# Editing a minibinder against a helix-turn-helix protein

The target was a DNA-binding helix-turn-helix protein.

Target sequence: MKMSQTFMDAKQVSCDFFNGMCDYQKVLRLTRNGYLPGKKLGKSYLYIREELEKWTETNFSKPTWSKMKV

Starting binder: SSEEERKKERVLDMGVLMVQNGVSLNIIRDIIFSVIGDYDPSENFFLLLVPLVMRRAKEQAKKLAKKSKAELAEEFAKILKALV

Co-folded model of the target and the binder:
């Protein structure tokens, strides 16, 4: 397994983790709303790649938000 | 539902096969956007599909596809459309 980085900022999460599926501003919005596991570090957020990966596995298998709205 | 979850797993399995057989992530992303159109990408499944495919493709033993990249992409898009 290739380990590229342990700690990421929001731009790295957008570009490297999401491959552009989630732009920088959306990463910030999801974090502020409690959706993404980010840690506030002064003026910015710090993300841990392993935590994002675990979060992805847990949340991918759950019902979509749109189904919950009906 | 369990049927929707099975469709999601099928889409994921196709994405993994595509990556393992040389389809770029940019192509996969473009297919997703083409299928979902104006769909709000805050949906858990569509938002997380690329990160999950990337991770699982590295973890799982590489499989050789018997179909062309174009055929894989068509199947991926078809299964994905069934979720939208």
């Amino acid at each position: 397994m290739k380990m590229s980085q342990t700690f990421m900022d929001a731009k790295q999460v957008s570009c490297d983790f999401f491959n552009g599926m989630c732009d920088y501003q959306k990463v910030l919005r999801l974090t502020r709303n409690g959706y993404l596991p980010g840690k506030k570090l002064g003026k910015s957020y710090l993300y841990i790649r392993e935590e994002l990966e675990k979060w992805t596995e847990t949340n991918f298998s759950k019902p979509t938000w749109s189904k919950m709205k009906v | 539902s369990s049927e929707e979850e099975r469709k999601k797993e099928r889409v994921l399995d196709m994405g993994v096969l595509m990556v393992q057989n040389g389809v770029s992530l940019n192509i996969i992303r473009d297919i997703i956007f083409s299928v979902i159109g104006d769909y709000d990408p805050s949906e858990n499944f569509f938002l997380l599909l690329v990160p999950l495919v990337m991770r699982r493709a590295k973890e799982q033993a590489k499989k050789l596809a018997k179909k062309s990249k174009a055929e894989l992409a068509e199947e991926f898009a078809k299964i994905l459309k069934a979720l939208v």

The structures and binding effects described here, however plausible, were computed rather than measured.

## Step 1: Arg56→Glu

Arg56, in the binder's third helix, formed a salt bridge with target Glu57. Taken on its own, Arg56→Glu appeared to favor binding in the predictions, and it was kept. The new glutamate sat near Glu57, where like charges should repel, so the contacts did not explain the gain.

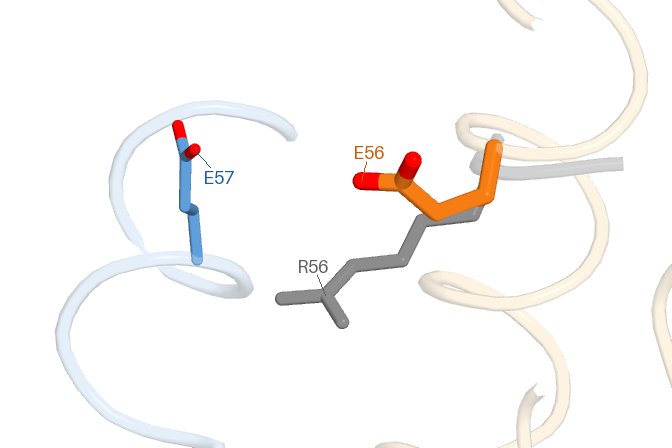
Arg56→Glu beside target Glu57, with the old side chain gray, the new one orange and the target blue. Only one of the repeated predictions is pictured each time, with dashes for its possible hydrogen bonds; the text follows the consensus of the predictions, so the two can differ.

## Step 2: Arg29→Tyr/Arg55→Tyr

In the binder's second helix, Arg29 hydrogen-bonded to the backbone of target Asn19 and touched Gly20 and Met21. Binder Arg55, in the third, lay against target Glu53 and paired with Glu57. As long as both tyrosines were included, the binder was predicted to fall far short of the best design so far, and they were dropped. No reliable binding arrangement emerged. Losing the arginines' polar contacts may have mattered, but neither edit was tested alone.

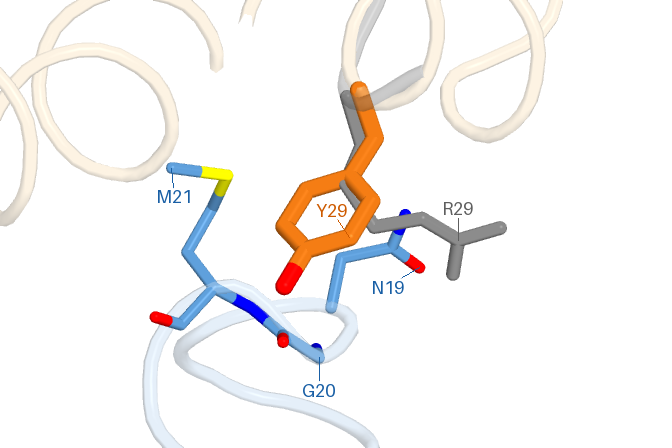
Arg29→Tyr, overlaid on the earlier design's pose, with target Asn19, Gly20 and Met21.

## Step 3: Pro41→Gln

Pro41, early in the binder's third helix, made a backbone hydrogen bond to target Lys26. In silico, Pro41→Gln was expected to raise affinity, and it was carried forward. Glutamine only grazed target Trp65 and Ser66, while binder Val84 reached Trp65 and binder Arg29 left target Met21. These shifts offered no clear cause.

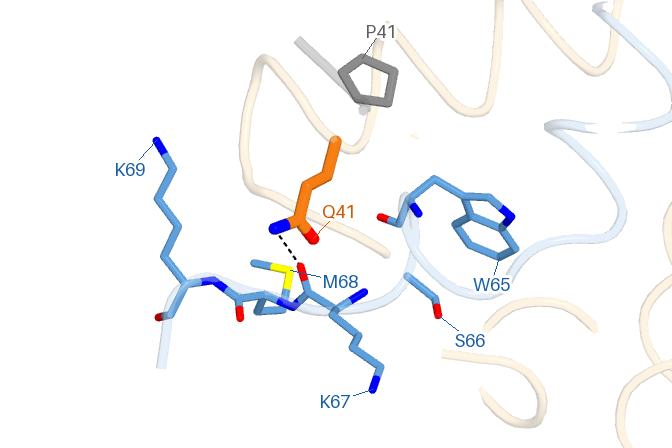
Pro41→Gln near target Trp65 and Ser66, with the old binder overlaid on the new pose.

## Step 4: Gln41→Pro/Lys58→Arg/Lys62→Pro

Binder Gln41 brushed target Trp65 and Ser66, whereas the binder's third-helix Lys58 and loop Lys62 had no lasting target contacts. Carrying these edits, the binder was probably no different in predicted affinity from the best design so far, which stayed in place. The restored proline rested on Trp65 and Ser66, and the other new residues remained off the target. Either glutamine's advantage was fragile or the accompanying edits offset its loss.

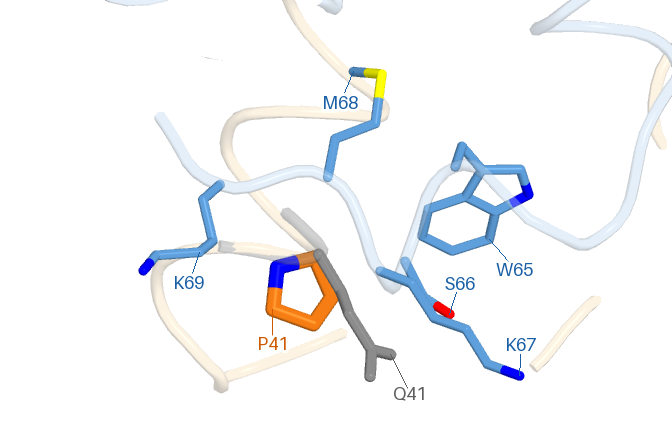
Gln41→Pro near target Trp65 and Ser66.

## Step 5: Glu4→His/Leu48→Asn

The binder's first-helix Glu4 touched target Pro63, and its third-helix Leu48 nestled among target Trp55, Thr56, Asn59 and Phe60. As far as predicted binding went, the pair was highly detrimental and was discarded. His4 skimmed Pro63, while Asn48 lost both aromatic partners. A shorter, polar side chain in a hydrophobic patch was the likely problem, though this step did not isolate it.

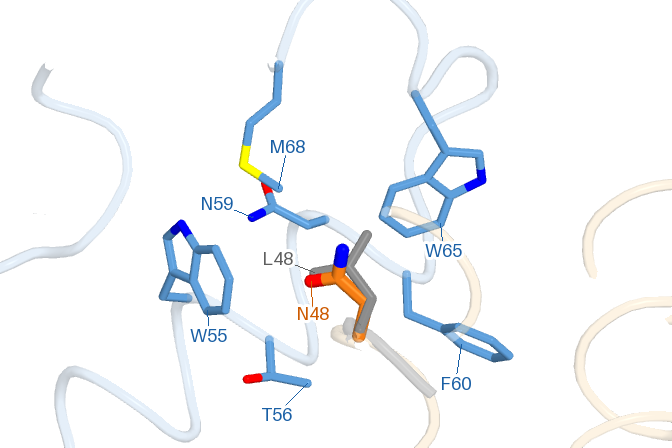
Leu48→Asn among target Trp55, Thr56, Asn59 and Phe60.

## Step 6: Glu4→Gln

Binder Glu4, resting against target Pro63, next became its uncharged counterpart. By itself, Glu4→Gln appeared binding-neutral in the model and was not kept. The Pro63 contact faded, and binder Tyr39 met target Val70. The charge at position 4 seemed dispensable.

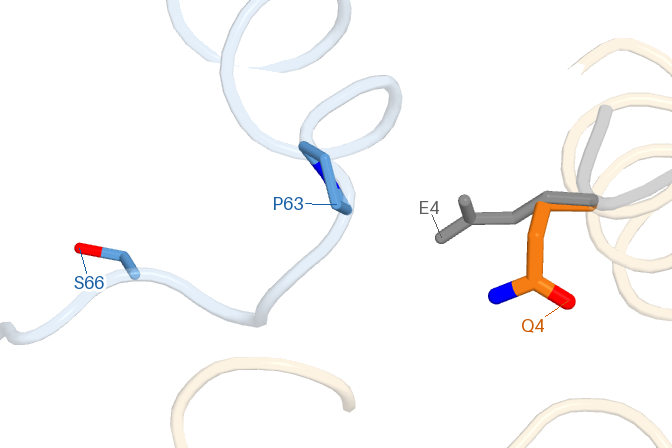
Glu4→Gln near target Pro63 and Ser66.

## Step 7: Asn44→Met/Leu64→Pro

Neither the binder's third-helix Asn44 nor its loop Leu64 consistently touched the target. With both edits included, the binder was predicted to outbind the best design so far, and both stayed. Met44 reached target Trp55, Met68 and Val70, while Pro64 remained off the interface. Binder Tyr39 also touched target Val70, and binder Asp40 met target Lys69 and hydrogen-bonded to Val70's backbone. Methionine's long, flexible side chain plausibly covered unused hydrophobic surface, though the proline could also have contributed.

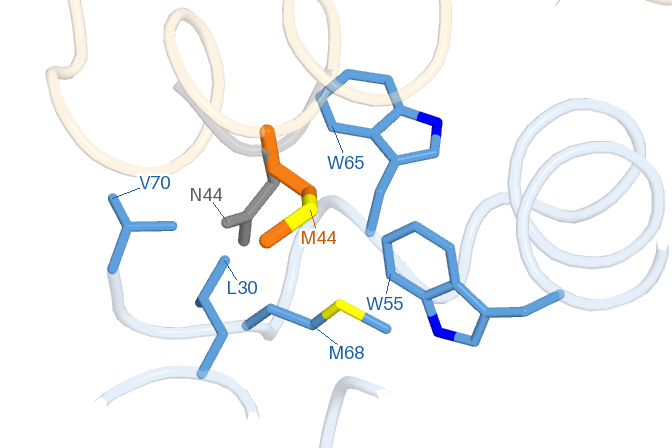
Asn44→Met with target Trp55, Met68 and Val70.

## Step 8: Leu47→Phe

Leu47, in the binder's third helix, sat against target Phe18, Met21 and Cys22. In silico, Leu47→Phe was expected to lower affinity, so leucine remained. The ring kept Cys22 but traded Phe18 and Met21 for target Lys26 and Leu30. Binder Met44 lost target Val70, although binder Leu12 gained target Phe60. Phenylalanine was probably too bulky to sit where leucine had.

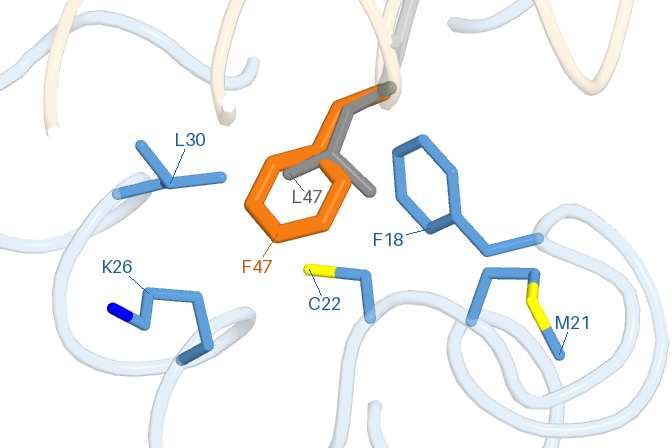
Leu47→Phe among target Phe18, Met21, Cys22, Lys26 and Leu30.

## Step 9: Ile32→Val/Ser34→Asp/Val84→Gln

The binder's second-helix Ile32 and Ser34 and its terminal Val84 had no persistent target contacts at this stage. Carrying all three edits, the binder was predicted to be stronger than the best design so far, and replaced it. None of the new residues engaged the target, and binder Tyr39 lost target Val70, leaving the improvement unexplained.

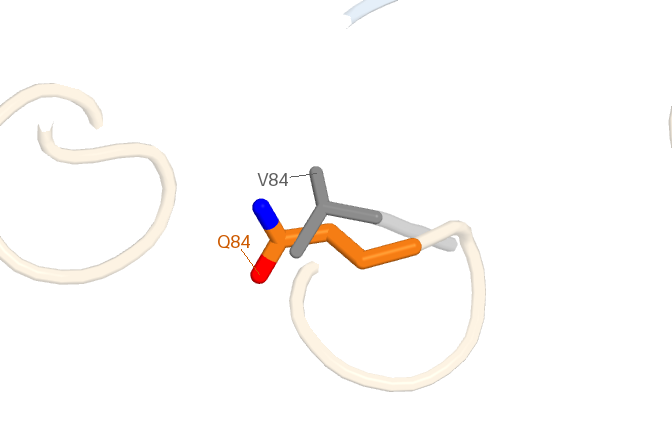
Val84→Gln, with no target residue near enough to draw.

## Step 10: Phe45→His/Leu47→Val/Leu48→Phe

Along the third helix, binder Phe45 touched target Phe60 and Trp65, binder Leu47 touched target Phe18 and Cys22, and binder Leu48 spanned the patch between target Trp55 and Phe60. For predicted binding, this combination was severely detrimental and was rejected.

His45 disengaged, Val47 kept only Phe18, and Phe48 exchanged Phe60 for Trp65. Binder Met44 picked up target Leu30 and Tyr35, while binder Met54 left target Asn19. Reshaping so much of the hydrophobic face likely spoiled its fit, but no single edit could be blamed.

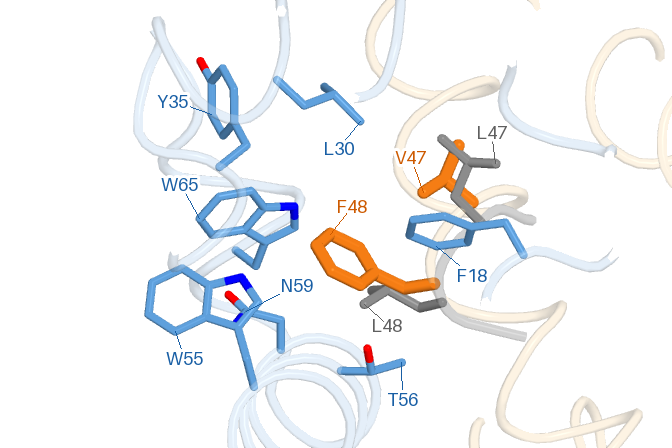
Leu47→Val/Leu48→Phe with target Phe18, Trp55, Thr56, Asn59 and Trp65.

## Step 11: Leu48→Gln

Binder Leu48 still lay among target Trp55, Thr56, Asn59 and Phe60. Taken alone, Leu48→Gln appeared to disfavor modelled binding strongly, and it was dropped. Glutamine held only Trp55 and Asn59, and binder Phe45 lost target Trp65. Burying an amide costs it hydrogen bonds to water, which this largely nonpolar patch probably could not replace.

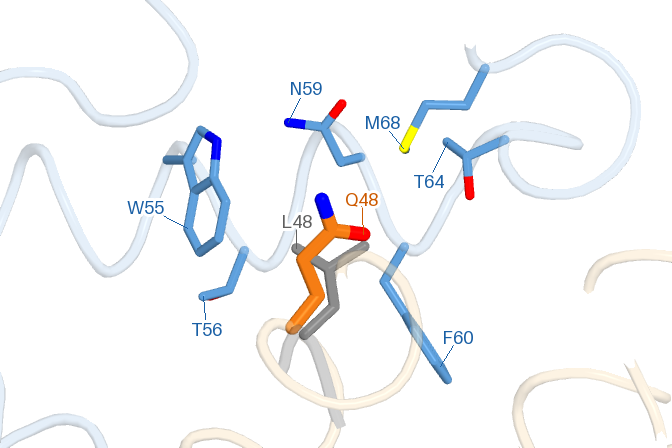
Leu48→Gln with target Trp55, Thr56, Asn59 and Phe60.

## Step 12: Glu4→Asp

By now, binder Glu4 made only glancing contact with target Pro63. With Glu4→Asp included, the binder was expected to track the best design so far closely, and the edit was set aside. The shorter acid had no regular target partner, again suggesting a peripheral position.

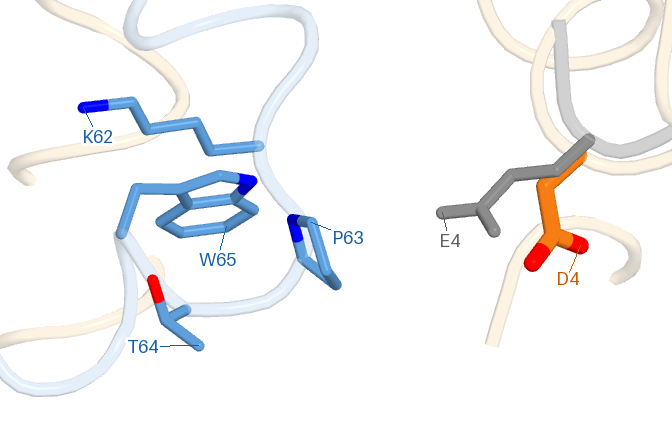
Glu4→Asp near target Lys62, Pro63, Thr64 and Trp65.

## Step 13: Lys8→Ala/Phe45→Leu

The binder's first-helix Lys8 hydrogen-bonded to the backbone of target Phe60 and Lys62. Like binder Phe45, it also leaned on target Phe60 and Trp65. In silico, the pair left expected affinity about the same and was not adopted. Ala8 only touched Phe60, Leu45 retained both aromatic partners, and binder Val11 gained Phe60. Preserved hydrophobic contact may have made the hydrogen bonds expendable.

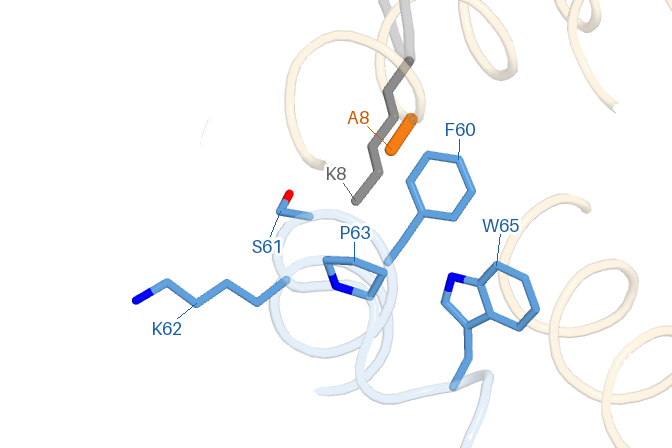
Lys8→Ala beside target Phe60, Lys62 and Trp65.

## Step 14: Asn26→Asp/Leu49→Pro

The binder's second-helix Asn26 grazed target Met21, and its third-helix Leu49 rested on target Phe60. Carrying both edits, the binder was predicted to be far weaker than the best design so far, and neither was kept. Both positions retained their contacts, but binder Val50 lost target Met21, and binder Pro51 and Leu52 lost target Thr56. Proline cannot donate a backbone hydrogen bond and may have distorted the helix, although the aspartate's role remained unresolved.

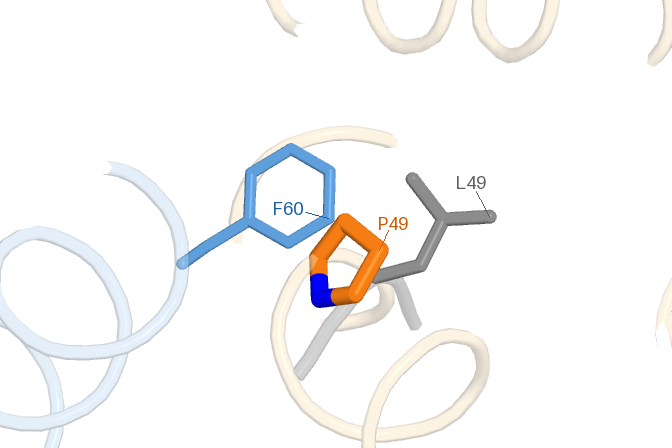
Leu49→Pro beside target Phe60.

## Step 15: Leu48→His

This edit put a polar ring in place of binder Leu48, which touched target Trp55, Thr56, Asn59 and Phe60. As far as computed binding went, Leu48→His was detrimental, and leucine stayed. Histidine reached all the same partners, so the difference probably lay in its polarity or flat shape.

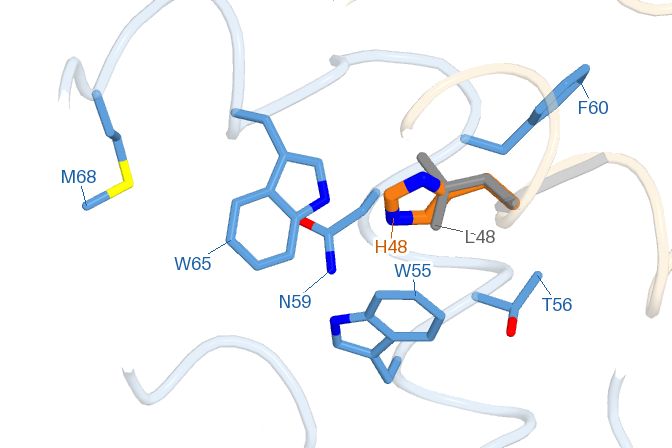
Leu48→His among target Trp55, Thr56, Asn59 and Phe60.

## Step 16: Lys8→Arg/Asp40→Ile/Leu48→Met

Binder Lys8 hydrogen-bonded to the target backbone at Phe60 and Lys62. In the binder's third helix, Asp40 brushed target Val70 and Leu48 occupied its usual patch. Taken together, the edits appeared to disfavor predicted binding and were dropped. Arg8 bonded to the backbone of target Phe60 and Ser61, Ile40 skimmed target Trp65, Met68 and Val70, and Met48 added Trp65 to leucine's partners. The contacts neither explained the decline nor singled out an edit.

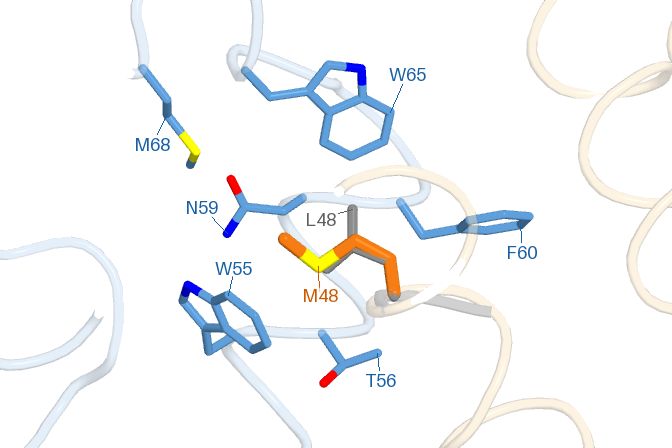
Leu48→Met with target Trp55, Thr56, Asn59, Phe60 and Trp65.

## Step 17: Leu47→Ile

Binder Leu47 lay against target Phe18 and Cys22. In silico, Leu47→Ile was not expected to alter affinity appreciably, and it was not carried forward. Isoleucine kept both contacts, suggesting that an aliphatic side chain of the same size served about equally well.

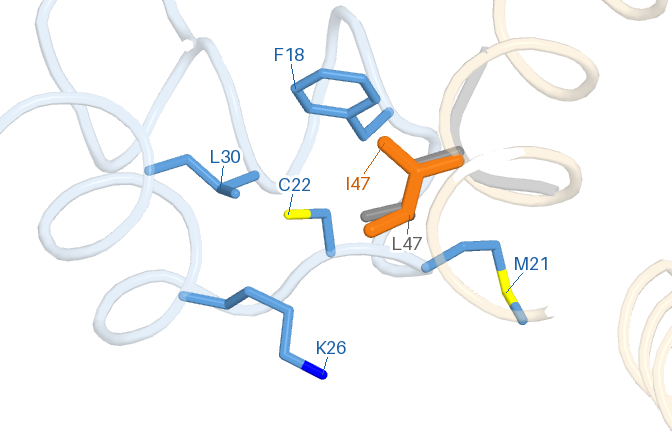
Leu47→Ile beside target Phe18, Met21 and Cys22.

## What this target wants from a binder

The best design overall carried Ile32→Val/Ser34→Asp/Pro41→Gln/Asn44→Met/Arg56→Glu/Leu64→Pro/Val84→Gln and was predicted to bind far better than the start.

Final binder: SSEEERKKERVLDMGVLMVQNGVSLNIIRDIVFDVIGDYDQSEMFFLLLVPLVMREAKEQAKKPAKKSKAELAEEFAKILKALQ

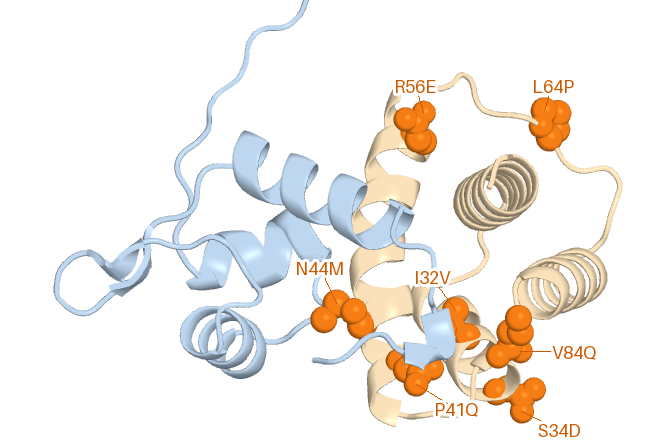
The final complex, with the target pale blue, the binder pale orange and side chains that differ from the start as orange spheres.

The predictions favored a hydrophobic face on the binder's third helix, laid across target Phe18, Met21, Trp55, Phe60 and Trp65. Leucine did best at binder position 48, while 47 accepted leucine or isoleucine. Methionine at 44 and either phenylalanine or leucine at 45 also seemed suitable, though that evidence came from combined edits. Binder Phe46, Leu49, Val50, Pro51 and Leu52 completed the face, flanked by salt bridges from binder Glu43 and Arg55 to target Lys26 and Glu57, respectively.

The predictions argued against polar residues at binder position 48 and a bulky ring at 47. Less certainly, they also disfavored proline at 49 and tyrosines replacing both Arg29 and Arg55. Above all, they favored an intact helix with nonpolar side chains sized to fit the target's aromatic surface.